Scientist: The target is a 6-phospho-beta-glucosidase from Gammaproteobacteria, possibly just one domain of it. The site combines a strand near its N-terminus with neighbouring helices, and the binder is a 91-residue minibinder.

Target sequence: MGFKCFRTSIAWTRIFPQGDETQPNEEGLKFYDDMFDELLKYNIEPVITLSHFEMPLHLVQQYGGWTNRKVVDFFVALRRSGLRAL

Starting binder: SPYNPYDYLDYELLMGIPSSIENKGRFIDVIAYLKDGKAVISAIVRNKKGEIVEELKIDLGMTIKSDAEEMKVLKRLVKISDKLWKKYANQ

Here is the predicted structure of the unmutated complex.
Amino acid sequence: MGFKCFRTSIAWTRIFPQGDETQPNEEGLKFYDDMFDELLKYNIEPVITLSHFEMPLHLVQQYGGWTNRKVVDFFVALRRSGLRAL
Amino acid sequence: SPYNPYDYLDYELLMGIPSSIENKGRFIDVIAYLKDGKAVISAIVRNKKGEIVEELKIDLGMTIKSDAEEMKVLKRLVKISDKLWKKYANQ
């Protein structure tokens, strides 16, 4: 029949608004769960990426951004947050 | 202070559903973007030669300032994609 996909990226700040929280924002995880549920109703395959260019402002201001090893650890926590697309 | 990611949303293309109906030679692109802060849905259907066989643009008249508003735009995008798919799959 054919092929359908949905292209978007995960917003870091939806999951970790400041970036250094110990727990993910559950409303943010629910947003992506609801998105995937809607797409699956129509057999649309999600093509999802993580965007490191949209780092939470707090991580820039408090930690100095990517040159701080803790910011890398916070990004790893994003990848482990329970997002279904990852 | 609280950070709202929607305050920093500044790219033209927010989301899209490219699709193809191979046995009918139809290629559908449905996208959502911001124009003057308002959500717009644009769809183009092309044949195998790349010629446009249908084109539409819908000004939704809404902002995207919350998760709920983004989900509303997504649901409209998906419904338009499904309508076009069904139309051209049944030629």

How do they fit together?

Colleague: All the structures and outcomes we discuss are computed rather than measured, so real binding may differ. The binder's first strand pairs with the target's, with backbone hydrogen bonds from binder G16, P18 and S20 to target R7, C5 and F3. The binder's first helix lies across target F6, F31, M35, E38 and Y42, and its D67 and E70 form salt bridges with target R14. This design is our first template, meaning the best so far, on which each variant is built.

Scientist: Take G16F/P18W. Both positions pair with the target strand, and P18 also rests against target C5. What happens?

Colleague: Predicted binding is essentially unchanged, so the template stays. Both backbone bonds survive, F16 leans on target R7, and W18 loses the packing on target C5. The pairing probably tolerates these side chains because it runs through the backbone.

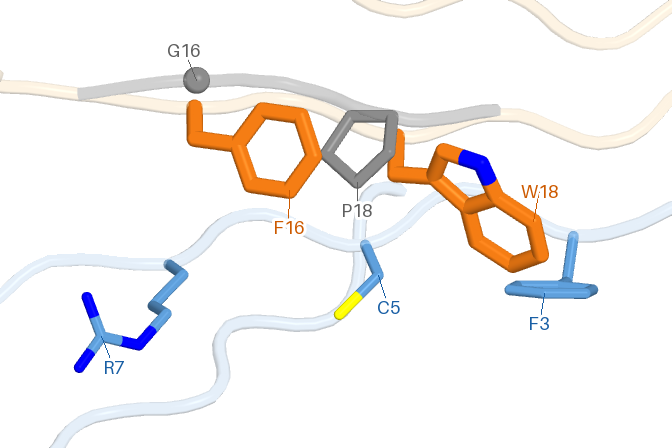
G16F/P18W beside target F3, C5 and R7, with old side chains gray, new ones orange and target residues blue. Throughout, dashed lines are the polar contacts of just the one model drawn; the description keeps to bonds found in a majority of the models.

Scientist: What about Y3H/E22D/D67E/K75I? Y3 touches target T13 and L57, E22 grazes target M1 and G2, D67 meets target R14 and F31, and K75 lies against target E38.

Colleague: It scores below the template and is dropped. The binder cannot be placed reliably, so contacts cannot tell us which mutation is responsible.

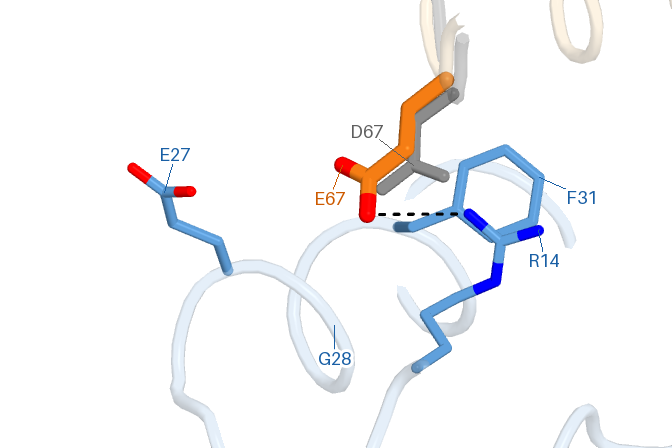
D67E with target R14, E27, G28 and F31.

Scientist: In I17L/E70Y, the isoleucine touches target I44, while the glutamate bridges to target R14 and touches F31. How does that fare?

Colleague: It is predicted to be tolerated, without displacing the template. L17 adds target F6. Y70 loses the salt bridge but covers target F31 and M35, and binder Y6 now packs against target R14. The added packing may offset the lost charge pair.

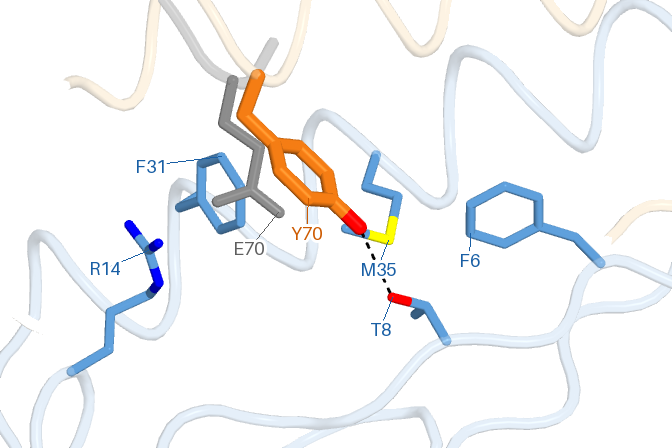
E70Y among target F6, T8, R14, F31 and M35.

Scientist: And G16R/I17M/W85Y? G16 bonds to target R7, I17 contacts target I44, and W85 sits against target G2 and K4.

Colleague: This comes out about level, and the template stays. R16 keeps the backbone bond but brings a positive charge near target R7, M17 adds target F6, and Y85 retains the tryptophan's contacts. Repulsion and packing may cancel, or both may be minor.

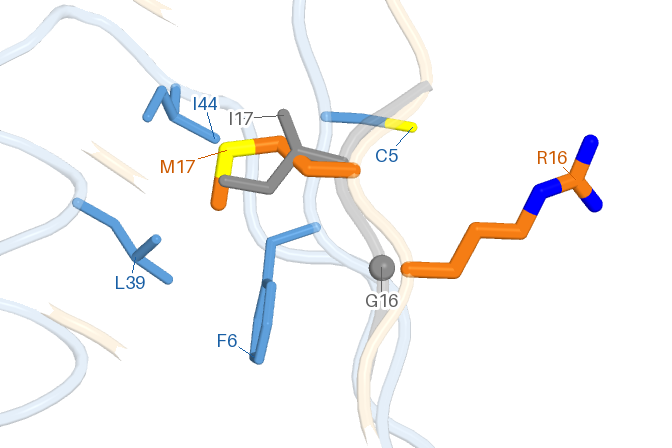
G16R/I17M near target C5, F6, L39 and I44.

Scientist: S1G/P18E/D82W changes a serine with no lasting contact, the proline on target C5, and an aspartate on target Y42. What is the effect?

Colleague: The predicted effect is positive, and all three mutations enter the template. E18 keeps its backbone bond and adds a salt bridge to target R7, while binder L14 gains a backbone hydrogen bond to target T8. G1 has no steady partner, and W82 still meets target Y42. The new charge pair is the likeliest contributor, though it is not isolated.

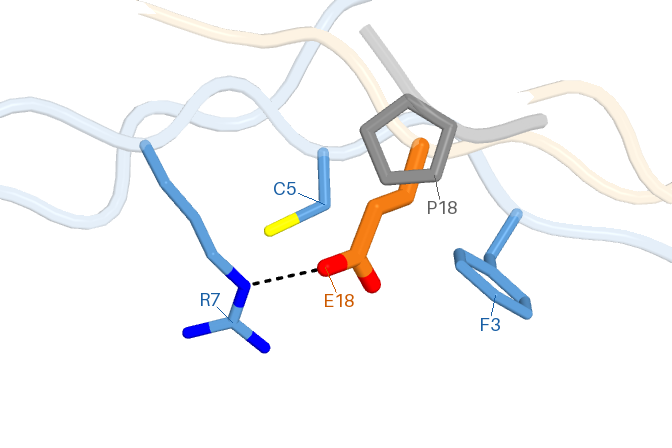
P18E alongside target F3, C5 and R7.

Scientist: How about D67V/K75N, at the aspartate that meets target R14 and F31 and the lysine against target E38?

Colleague: That scores far below the template and is discarded. No dependable arrangement emerges. Valine cannot form the salt bridge, a plausible cause, but K75N could also contribute.

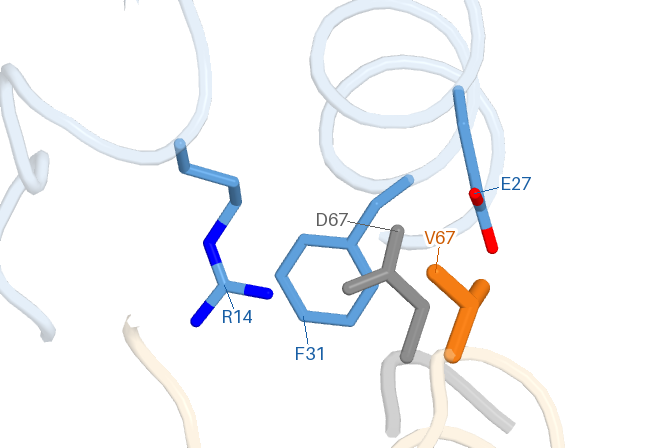
D67V with target R14, E27 and F31.

Scientist: Consider P5Q/E70Y/W85Q. P5 rests on target T13, E70 engages target R14 and F31, and W85 touches target K4.

Colleague: Predicted binding is reduced, so the template holds. Y70 covers target F31 and M35 and hydrogen-bonds to target T8, and Q85 bonds to target K4. However, Q5 has no steady contact, and target R14 loses both the salt bridge from position 70 and its hydrogen bond with binder Y6. Tyrosine at 70 may be acceptable only while Y6 still engages that arginine.

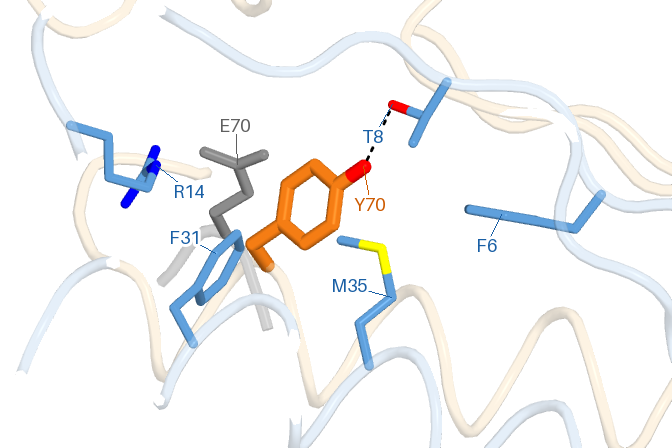
E70Y surrounded by target F6, T8, R14, F31 and M35.

Scientist: What does D67M/M71Y do? D67 pairs with target R14, and M71 nestles among target F31, D34 and M35.

Colleague: It is predicted to be damaging and is not kept. The binder's placement is too uncertain to read contacts. Losing the charge could matter, as could fitting a rigid ring where flexible methionine sits.

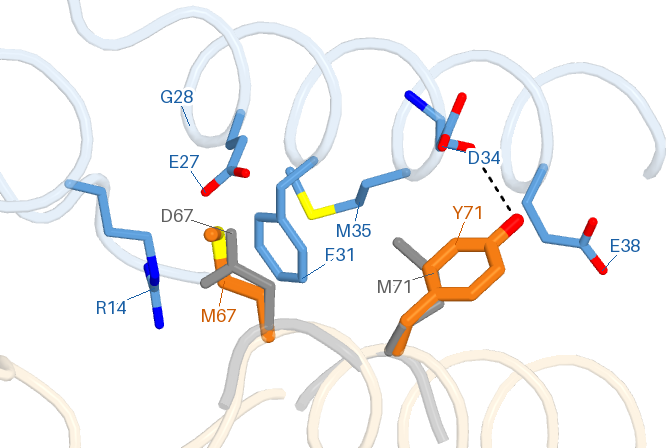
D67M/M71Y with target residues including R14, F31, D34 and M35.

Scientist: Then E18Q/E22K/D67N/K75E. E18 and D67 bridge to target R7 and R14, E22 has a backbone bond to target M1, and K75 touches target E38.

Colleague: The variant comes out behind in the prediction and is set aside. Q18 keeps only its backbone bond, N67 holds target R14 by a hydrogen bond instead of a salt bridge, and K22 scarcely reaches target M1. E75 puts a negative charge beside target E38. Poorer charge matching probably explains the result, with no single mutation singled out.

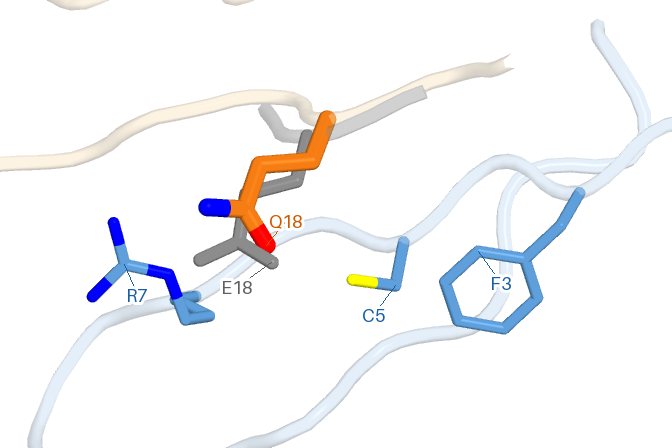
E18Q next to target F3, C5 and R7.

Scientist: Both residues changed in S19I/W85Y lie against target K4. Does the swap matter?

Colleague: Predicted binding stays about the same, and we keep the template. Both replacements still touch target K4, suggesting that this contact accepts varied side chains. Binder E18 gains contact with target F3, while binder V78 loses target I44.

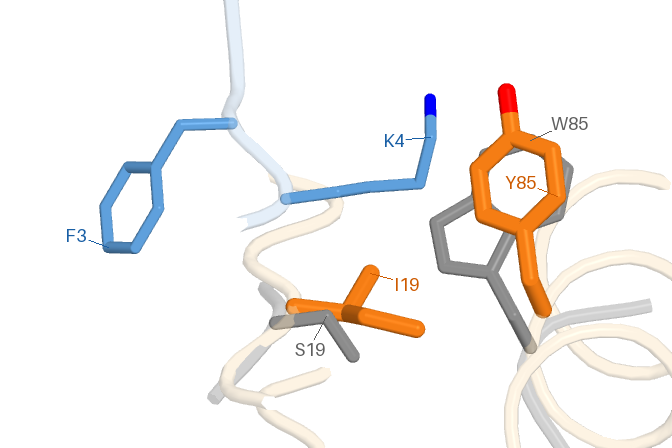
S19I/W85Y beside target F3 and K4.

Scientist: What of Y6L/I17L/E22P/E70K? Y6 and E70 both engage target R14, I17 touches target F6 and I44, and E22 bonds to target M1.

Colleague: The predicted effect is negative, and nothing carries forward. There is no trustworthy model of the contacts. Chemically, leucine lacks tyrosine's hydroxyl and lysine should repel arginine, so disruption around target R14 is a reasonable guess.

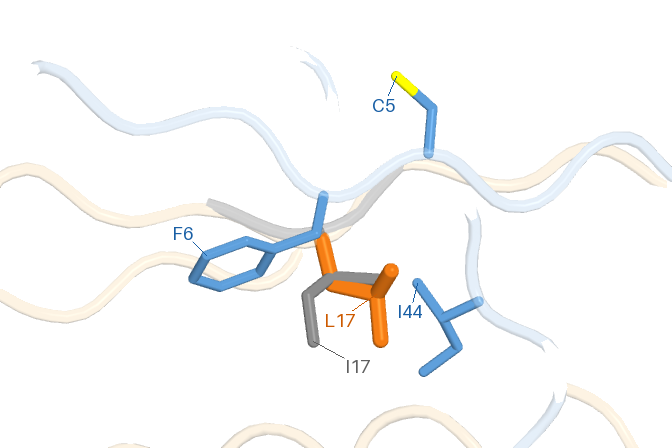
I17L near target C5, F6 and I44.

Scientist: In M15Y/S20W/W85Q, M15 lies on target F6, S20 pairs with and touches target F3, and W85 meets target K4. Where does it land?

Colleague: Roughly level with the template, which stays. Y15 extends to target T8 and M35, W20 preserves the serine's contacts, and Q85 adds a hydrogen bond to target K4. Binder L77 loses target F6, so the packing may be redistributed more than strengthened.

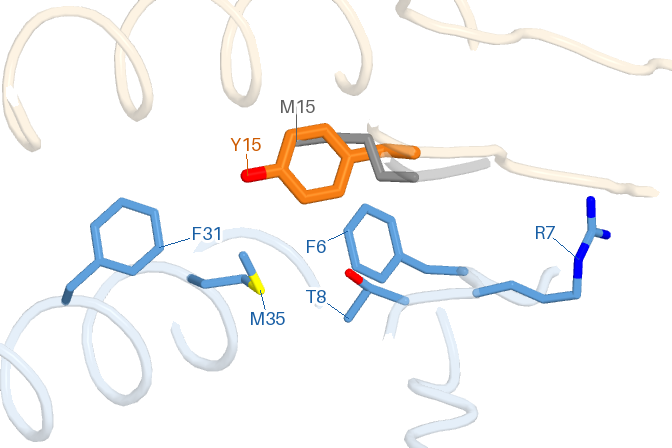
M15Y among target F6, R7, T8, F31 and M35.

Scientist: And Y3H/P5E/S19H/E70K? Y3 and P5 rest on target T13, S19 on target K4, and E70 bridges to target R14.

Colleague: This scores below the template and is dropped. H19 still meets target K4, but H3 and E5 lose steady contact. K70 puts its positive charge beside target R14, and the bonds from binder Y6 to that arginine and binder E22 to target M1 disappear. Repulsion and a loosened binder loop probably both contribute.

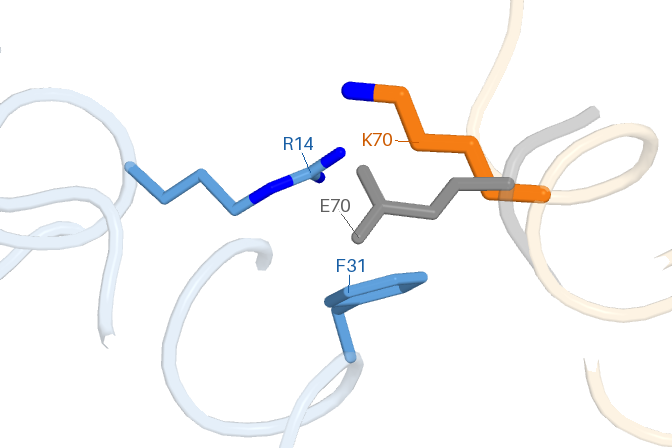
E70K with target R14 and F31.

Scientist: Y8L/E70I changes a binder loop tyrosine with no stable contact and that same glutamate, on target R14 and F31. What follows?

Colleague: Predicted binding is reduced, leaving the template in place. L8 has no stable contact either, while I70 keeps only target F31. The missing salt bridge is the likely cause, since isoleucine, unlike tyrosine, offers no packing on target M35 in exchange.

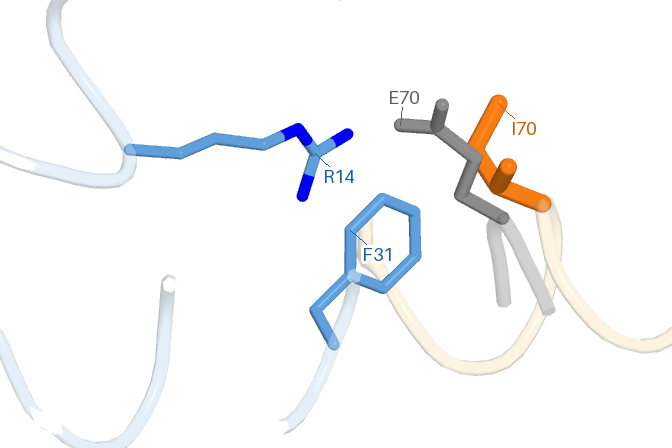
E70I beside target R14 and F31.

Scientist: How does P5I/L74F fare? P5 touches target T13, and L74, in the binder's helix, sits against target F6, M35 and E38.

Colleague: It comes out far ahead in the prediction and becomes the template. F74 keeps the leucine's partners and also reaches target L39, while binder V78 trades target I44 for E38. I5 makes no steady contact here. The larger ring plausibly fills a mostly hydrophobic hollow between the target's strand and helix, although P5I may share the credit.

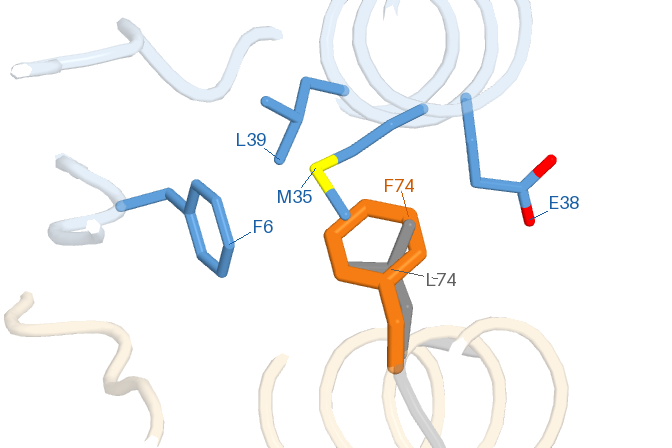
L74F among target F6, M35, E38 and L39.

Scientist: What about Y8S/L14H/W82D/W85Y? Y8 has no regular partner, L14's backbone bonds to target T8, W82 touches target Y42, and W85 touches target K4.

Colleague: The set is predicted to be advantageous and joins the template, restoring the original aspartate at 82. Each position keeps the same partners, so the contacts do not explain the gain.

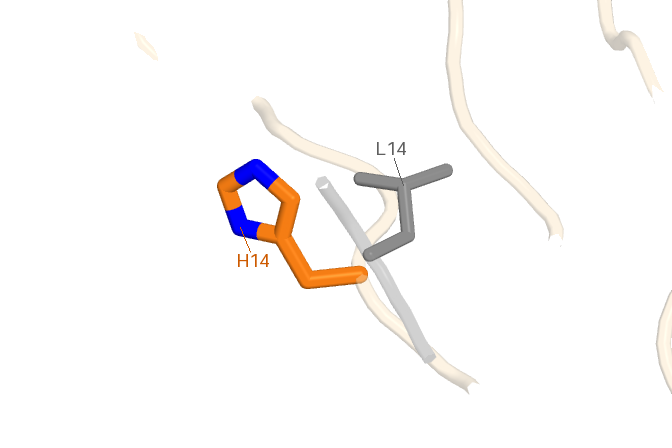
L14H, with no target residue close enough to be drawn.

Scientist: In S19L/D82Y/Y85H, S19 only brushes target F3 and K4, D82 lies on target Y42, and Y85 on target K4. Any difference?

Colleague: The mutations are predicted to be tolerated, but are not adopted. L19 settles against target K4, and Y82 and H85 keep their partners. Binder E22 gains packing on target M1, while binder I17 loses target I44. The three mutated positions seem undemanding.

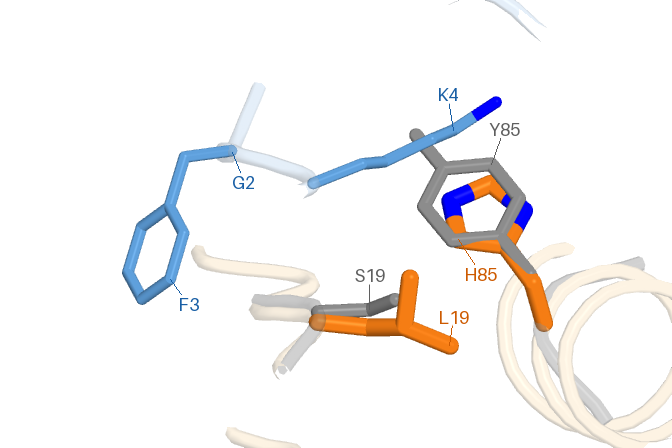
S19L/Y85H near target G2, F3 and K4.

Scientist: And D67L/V78R? D67 engages target R14 and F31, while V78 sits against target E38 and Y42.

Colleague: Predicted binding is sharply reduced, and the template stands. R78 makes a salt bridge to target E38 and a hydrogen bond to target Y42, but binder D82 loses that tyrosine. L67 touches target R14, E27 and F31 without any charge pairing. Losing the aspartate may outweigh the new bonds, or arginine may be too bulky at 78.

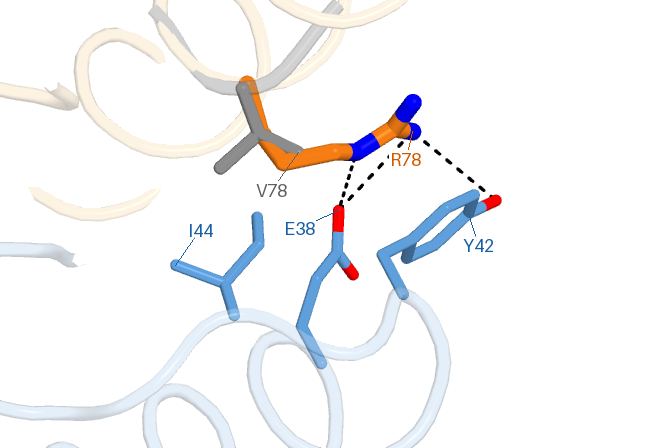
V78R with target E38, Y42 and I44.

Scientist: Which design is best overall?

Colleague: The one carrying S1G/P5I/Y8S/L14H/P18E/L74F/W85Y. It scores far above the start, and its interface is modelled with confidence, with binder I5 now touching target T13.

Final binder: GPYNIYDSLDYELHMGIESSIENKGRFIDVIAYLKDGKAVISAIVRNKKGEIVEELKIDLGMTIKSDAEEMKVFKRLVKISDKLYKKYANQ

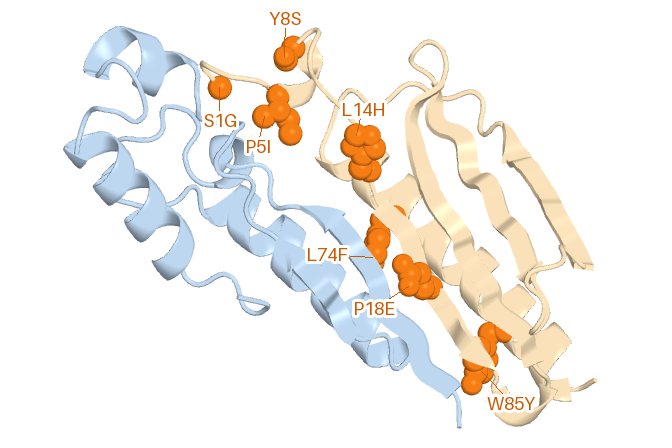
The whole final complex, with the target pale blue, the binder pale orange and side chains that differ from the start as orange spheres.

Scientist: So what does this target want from a binder?

Colleague: The predictions favor a binder strand paired through positions 16, 18 and 20, with glutamate at 18 facing target R7. Beside it they favor a helix with hydrophobic side chains at 71, 74, 77 and 78, particularly phenylalanine at 74 reaching target F6, M35 and L39. Both E18 and F74 arrive with other mutations, so their individual value is inferred.

Around target R14, they favor binder D67, E70 and Y6. Every variant replacing D67 falls behind, even with glutamate, though none changes it alone. At 70, tyrosine is tolerated in one combination only, and variants with lysine or isoleucine score lower. Binder positions 16, 19, 82 and 85 accept varied side chains. The predictions argue against removing the acids that face the target's arginines, placing a positive charge at 70 or a negative one at 75, and assuming that extra contacts alone make a better design.